Reading the interface between a minibinder and UreE

The surface this binder covers on UreE, a urease accessory protein from Bacilli, is made of beta strands, a bit of helix and the neighboring loops. The binder has 65 residues and meets that surface with two helices. All structures and outcomes here are computed, with each mutation's effect inferred from a predicted interface and never measured.

Target sequence: MIIEEIQGNIANLTAEEKSKHIEKVYLENSDLVKRIQRVTTDHGTELGIRLRQPIDLQYGDILYQDETNMIVVDVNSEDLLVIQPRTLQEMGDIAHQLGNRHLPAQFTETEMLVQYDYLVEDLLKTLGIPYSHEDRKVNKAFRHIGHSHD

Starting binder: NEEEEDEMEFILNKMLDNIRAEMEKKGLLDEYLDFKENYFEKFMGGMPPKKLKKLIEDFYKKYLQ

Computed backbone of the complex, before any changes:
Amino acid sequence: MIIEEIQGNIANLTAEEKSKHIEKVYLENSDLVKRIQRVTTDHGTELGIRLRQPIDLQYGDILYQDETNMIVVDVNSEDLLVIQPRTLQEMGDIAHQLGNRHLPAQFTETEMLVQYDYLVEDLLKTLGIPYSHEDRKVNKAFRHIGHSHD
Amino acid sequence: NEEEEDEMEFILNKMLDNIRAEMEKKGLLDEYLDFKENYFEKFMGGMPPKKLKKLIEDFYKKYLQ
């Protein structure tokens, strides 16, 4: 089976629409940016992915669906530093320093997420900025800011 | 090994994305899509990543150099 287009995302479906049998494709964060890849579902179904558009995959993307079945992207958990600045000054400081190091980051309303790196952890301890070391699913790919080819 | 193949696959996907962007700017998207279809057949047929890289490099030389 060849998947050329993403058919939507489960976040946009009603509970009734999600009542189908679901097979999952578990991807690493680095796989989310691959438009051409071979994948296998948690039920052993093999798929070829050949996306027509230069888009990333993300958690909940629907690769296939019919009346009774759905194949959906899931992600493996990964090791993160979840940075919890207390003030705008702390957020500005850590975001500027990690940006100068070309580290990809994601943001929630209150958190800065980066992939675990012991040097980043040491920096956070030195700055006295609150953080936690967590194993967490990340819905979207981490992308390097300094990549001019993107 | 599998780690090296995964890293090469990431690199190959990035090369294809960059080539698509250049060919679109030059009005050559159809030629890229034809190449991509042939590339995908070889990829699914199990062509080694190093040979796939050479296909991309030869295509780039033909159309963009």

Trial 1 puts tryptophan in place of Arg20, which sits in binder helix 1, hydrogen bonds to the backbone of target Arg52 and rests against Pro54. Introduced into the starting binder, it produces a predicted gain in binding, and the variant becomes the running best. The indole lies along target Arg52, Gln53 and Pro54, and covering that loop probably repays the lost hydrogen bond.

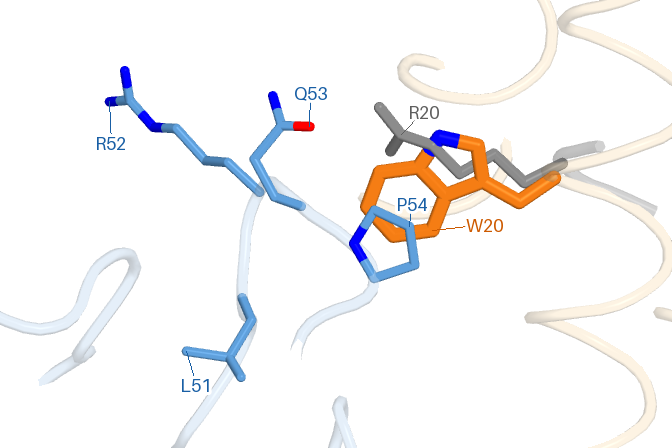
Tryptophan (orange) in place of Arg20 (gray), with target Leu51 through Pro54 in blue. Throughout, dashed lines are the polar contacts of just the one model drawn; a bond that most other predictions lack is treated as absent in the text.

Trial 2 tries valine in place of Leu16, a helix 1 residue that only grazes target Ile36. If you make this mutation, predicted binding goes down sharply. No reliable docking emerges. Valine is shorter and less suited to helices, so the damage may be to the binder's own structure.

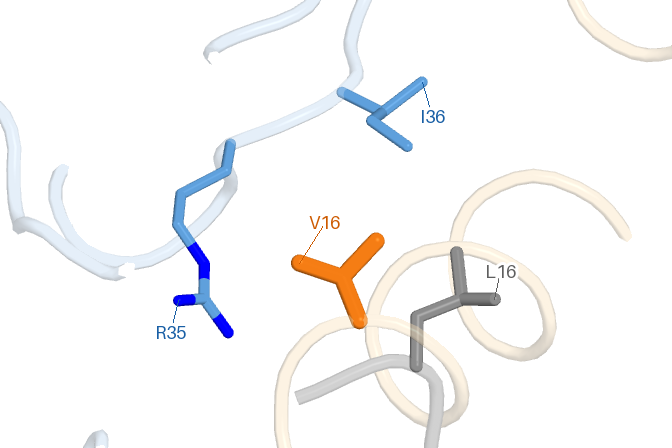
Valine in place of Leu16, near target Arg35 and Ile36.

Trial 3 combines serine in place of Phe10, which leans on target Val33, with tryptophan in place of Phe43, which reaches from helix 2 to target Ile36, Gln37 and Arg38. The pair is strongly unfavorable for predicted binding. The binder's placement becomes uncertain, and either lost packing at 10 or crowding at 43 could be responsible.

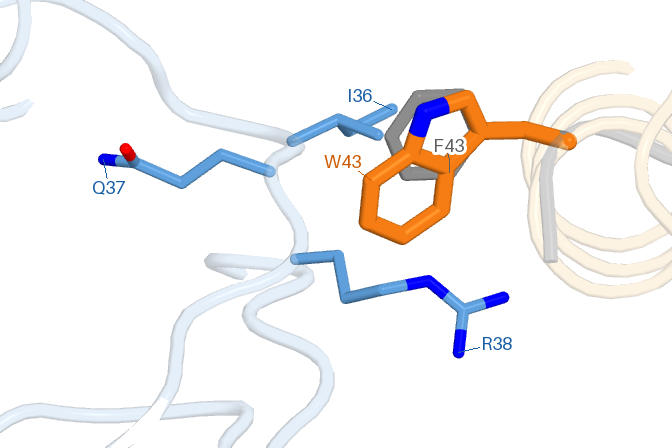
Tryptophan in place of Phe43, overlaid on the earlier pose beside target Ile36, Gln37 and Arg38.

Trial 4 puts valine in place of Glu37, in helix 2 at the edge of target Arg50. Introduced into the running best, it produces a large predicted loss. There is no dependable complex to inspect, and so faint an original contact does not explain the result.

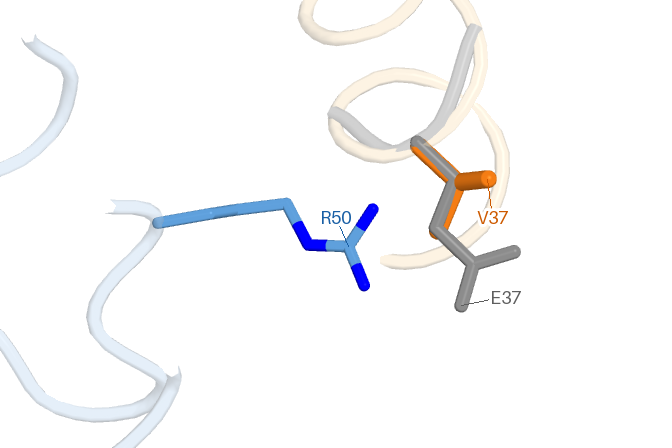
Valine in place of Glu37, overlaid on the earlier pose beside target Arg50.

Trial 5 has lysine in place of Asp6, which brushes target Lys34, and tyrosine in place of Phe10, which contacts target Val33. If you make both helix 1 mutations, predicted binding goes up, and both are carried forward. Lys6 forms a salt bridge with target Asp31, while Tyr10 keeps Val33 and adds Ser30. Either could account for the gain, which comes even though binder Glu9 now sits near the like charge of Asp31.

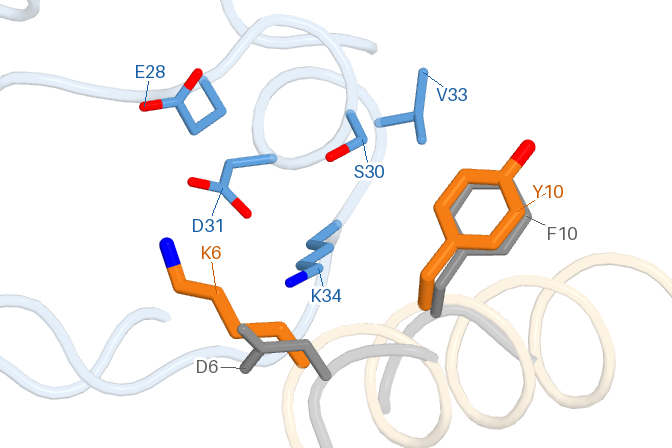
Lysine in place of Asp6 and tyrosine in place of Phe10, with target Ser30, Asp31, Val33 and Lys34.

Trial 6 puts glutamine in place of Asn13, a helix 1 residue that touches target Lys34 and hydrogen bonds to the backbone of Arg35 and Ile36. The mutation is predicted to be very unfavorable. No clear binding mode remains. Backbone hydrogen bonds demand close geometry, and one extra methylene probably pushes the amide out of register.

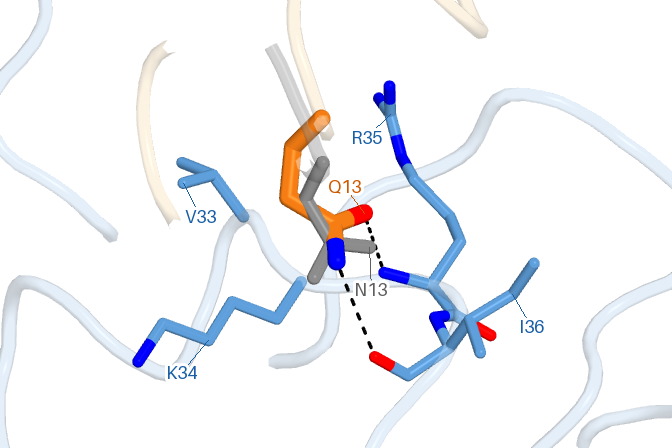
Glutamine in place of Asn13, beside target Val33 through Ile36.

Trial 7 tries methionine in place of Tyr10, which lies against target Ser30 and Val33. In the running best, this produces a steep loss in modelled binding. Methionine touches the same residues, and binder Glu9 is no longer near target Asp31, so the contacts don't explain the drop. A rigid aromatic ring may simply fit better than a flexible chain.

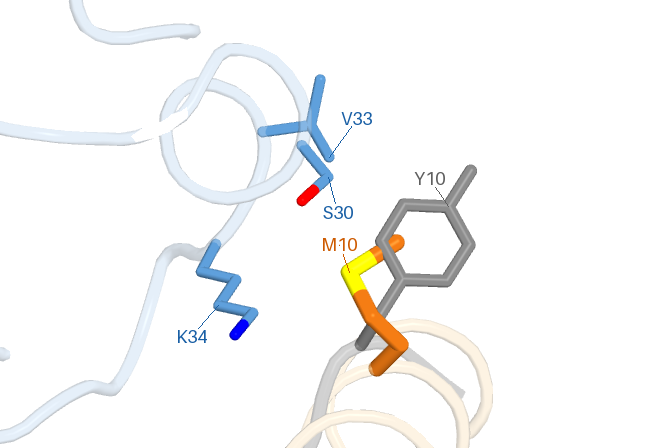
Methionine in place of Tyr10, with target Ser30, Val33 and Lys34.

Trial 8 puts glycine in place of Phe40, whose ring extends from helix 2 onto target Ile2, Ile36, Gly48 and Arg50. If you make this mutation, expected binding falls a long way. Only a marginal contact with Arg50 survives there, though binder Met44 picks up Ile2. Glycine likely leaves a hydrophobic patch uncovered and loosens the helix too.

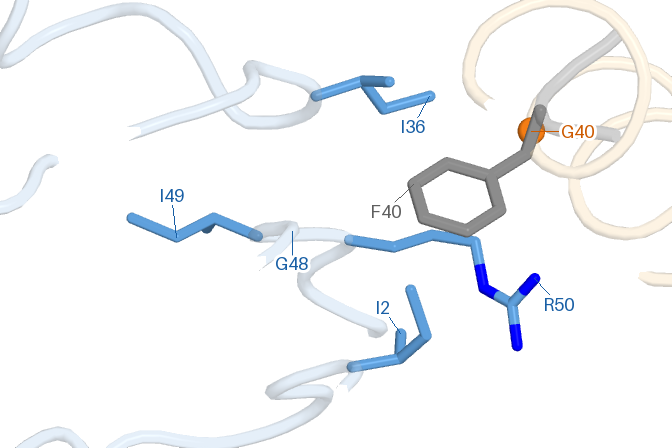
Glycine in place of Phe40, with target Ile2, Ile36 and Gly48 through Arg50.

Trial 9 uses glutamine in place of Met44, a helix 2 residue that nestles against target Arg38 and Gly48 and hydrogen bonds to Arg38 through its own backbone. This is strongly unfavorable for computed binding. The binder has no convincing placement, perhaps because a polar amide is costly to bury where the greasy thioether fits.

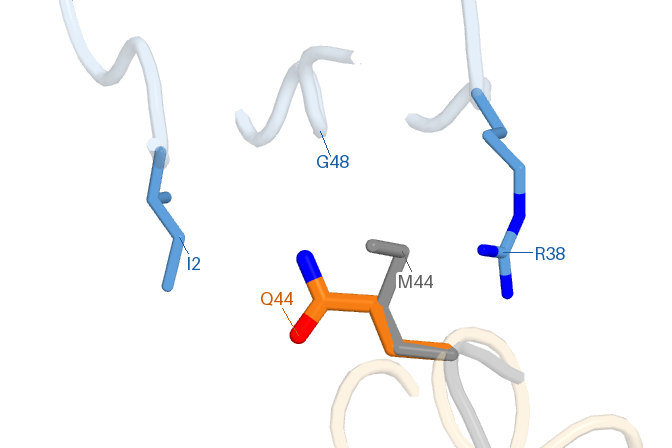
Glutamine in place of Met44, overlaid on the earlier pose with target Ile2, Arg38 and Gly48.

Trial 10 pairs asparagine in place of Trp20, which covers target Arg52 through Pro54, with histidine in place of Ala21, which has no lasting target contact. Introduced into the running best, they produce a predicted loss. Asn20 lets go of the loop and His21 just skims target His149. The missing indole is the likelier cause, though the two are not separated.

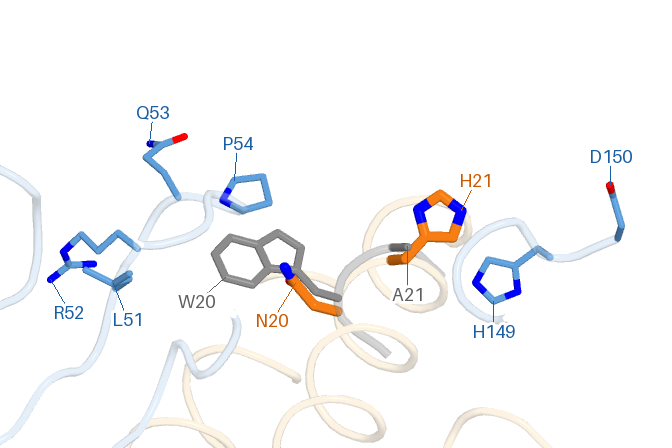
Asparagine in place of Trp20 and histidine in place of Ala21, with target Leu51 through Pro54 and His149.

Trial 11 puts glutamate in place of Lys25, a helix 1 residue without a regular partner on the target. If you make this charge reversal, predicted binding stays about the same, and the running best keeps lysine. Glutamate finds no partner either, which probably explains the indifference, although binder Met44 stops packing against target Arg38.

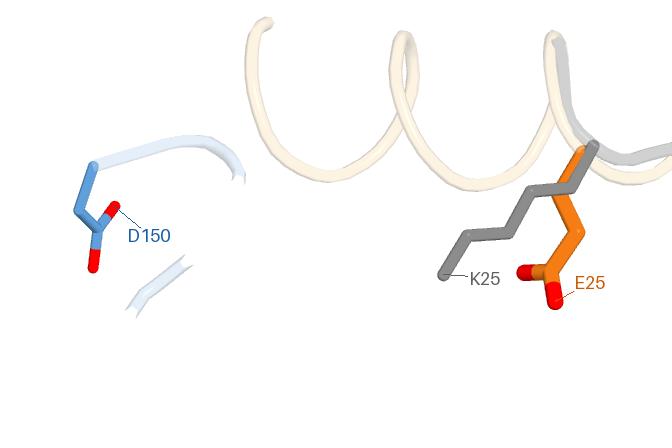
Glutamate in place of Lys25, with target Asp150.

Trial 12 tries valine in place of Glu9, which sits near target Asp31 and both packs and forms a salt bridge with Lys34. The mutation is heavily unfavorable in the prediction. No trustworthy complex results. The Lys34 pairing may be worth more than relief from Asp31, and valine may also weaken helix 1.

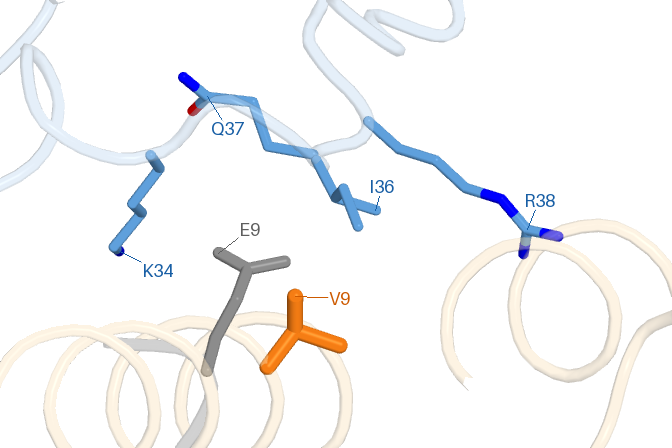
Valine in place of Glu9, with target Lys34, Ile36, Gln37 and Arg38.

Trial 13 puts proline in place of Asp17, which lies against target Arg35 in a salt bridge. Introduced into the running best, it produces a large loss in predicted binding. The docking is unresolved. Proline removes the charge and lacks the backbone NH a helix needs, so it probably distorts helix 1 as well.

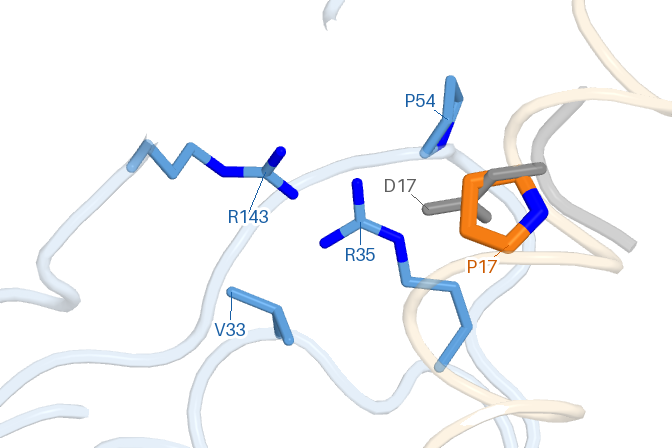
Proline in place of Asp17, overlaid on the earlier pose with target Val33, Arg35, Pro54 and Arg143.

Trial 14 combines tryptophan in place of Asn13, the backbone partner of target Arg35 and Ile36, with alanine in place of Glu37, on the fringe of target Arg50. If you make both, modelled binding drops steeply. The binder adopts a different pose, with Trp13 against target His21, Thr68 and Asn69, hydrogen bonding to Thr68, and Ala37 just reaching target Gly44. The indole probably cannot fit the asparagine's site, which agrees with trial 6, but alanine may contribute.

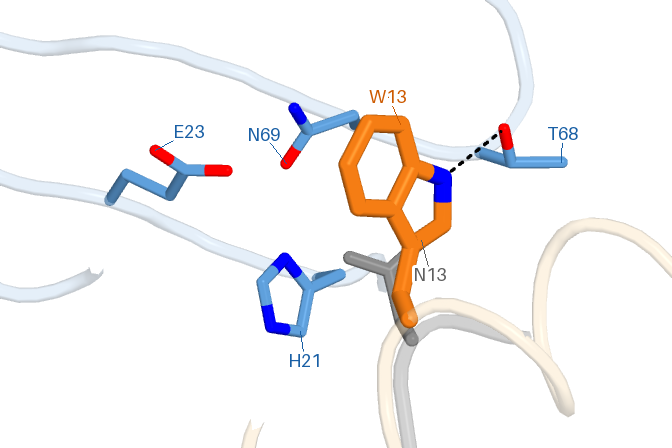
Tryptophan in place of Asn13, with the old binder overlaid on the variant's pose near target His21, Glu23, Thr68 and Asn69.

Trial 15 puts isoleucine in place of Trp20, the residue spanning target Arg52 through Pro54. This is very unfavorable for predicted binding. Isoleucine makes no consistent contact; elsewhere, binder Phe40 adds target Ile49 and binder Asp17 loses its packing against Arg35. Hydrophobicity alone seems insufficient, since the long arginine and tryptophan reach this loop while asparagine and isoleucine do not.

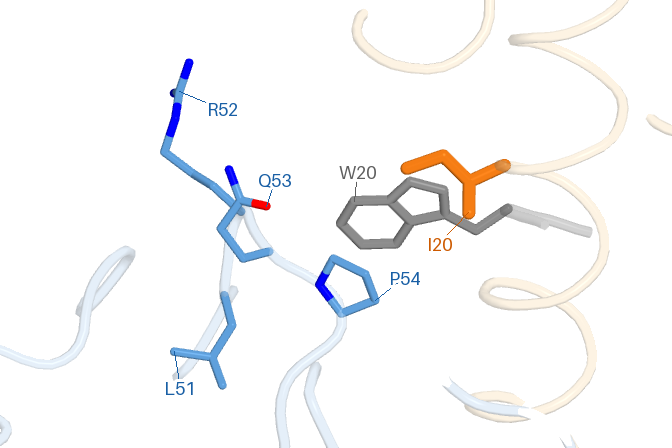
Isoleucine in place of Trp20, with target Leu51 through Pro54.

Trial 16 tries glutamate in place of Lys36, a helix 2 residue that touches target Ile36 and hydrogen bonds to the backbone of Leu51. Introduced into the running best, it produces a predicted gain and is kept. Glutamate retains the Ile36 contact and forms salt bridges with target Arg35 and Arg50, so the likely benefit is an acid replacing a base between two arginines. Binder Trp20 also takes over packing against Arg35 from Asp17, and Phe40 adds target Ile49.

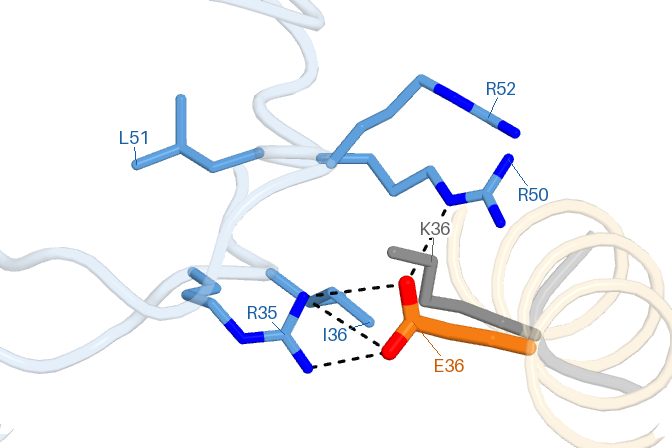
Glutamate in place of Lys36, with target Arg35, Ile36, Arg50 and Leu51.

Trial 17 puts glutamate in place of Asp34, a helix 2 residue with no persistent target contact. If you make this mutation, predicted binding essentially stays put, and aspartate is retained. The longer acid also stays clear of the target, so presumably little changes at the interface.

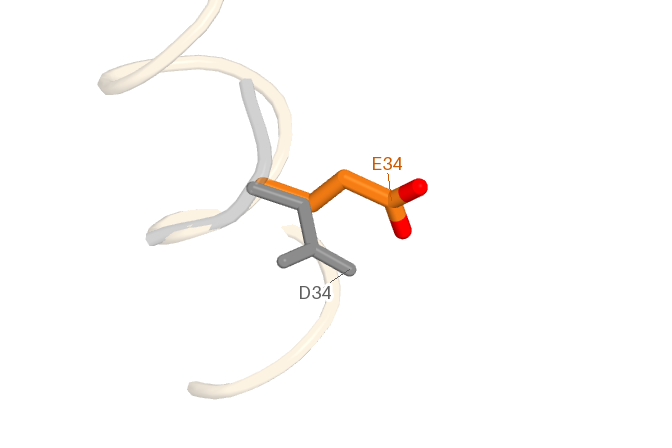
Glutamate in place of Asp34, with no target residue close enough to draw.

Trial 18 combines aspartate in place of Glu9, which now touches target Gln37 as well as pairing with Lys34, and proline in place of Tyr10, which rests on target Val33. Together they are strongly unfavorable for predicted binding. Asp9 keeps the salt bridge but loses Gln37, Pro10 contacts Lys34 instead of Val33, and binder Lys6 loses a backbone hydrogen bond to Lys34. New links from binder Glu5 and Phe43 to target Arg38 do not compensate. Trading a ring for a helix breaker is the likelier problem, though it is not isolated.

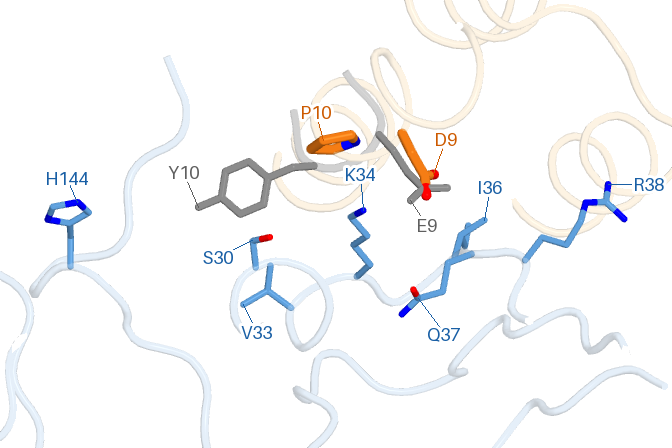
Aspartate in place of Glu9 and proline in place of Tyr10, with target Val33, Lys34, Gln37 and Arg38.

The best design overall is the one from trial 16, carrying Lys6, Tyr10, Trp20 and Glu36. It is predicted to bind far better than the start, and its interface is modelled with confidence.

Final binder: NEEEEKEMEYILNKMLDNIWAEMEKKGLLDEYLDFEENYFEKFMGGMPPKKLKKLIEDFYKKYLQ

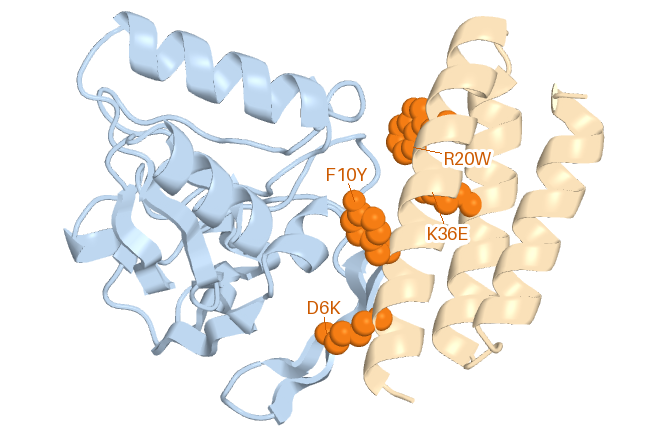
The final complex, with UreE pale blue, the binder pale orange and side chains that differ from the start as orange spheres.

For this face of UreE, the predictions favor a hydrophobic patch on helix 2, where Tyr39, Phe40, Phe43 and Met44 cover the strands around target Ile36 and Gly48. The direct evidence is for a ring at 40 and a nonpolar chain at 44. On helix 1 they favor an aromatic at 10 against target Val33, asparagine at 13 for the target backbone, and tryptophan at 20 across the loop at target Pro54. Acids at binder positions 9, 17 and 36 complement target Lys34, Arg35 and Arg50, while Lys6 is supported only together with Tyr10.

The predictions argue against enlarging residue 13, shrinking 20 or 40, keeping a positive charge at 36, and putting proline in helix 1. Valine fares badly at 9, 16 and 37, even though the latter two hardly meet the target, so a light contact does not make a position free to change. The tolerated swaps are at 25 and 34, where neither the old nor the new side chain engages UreE.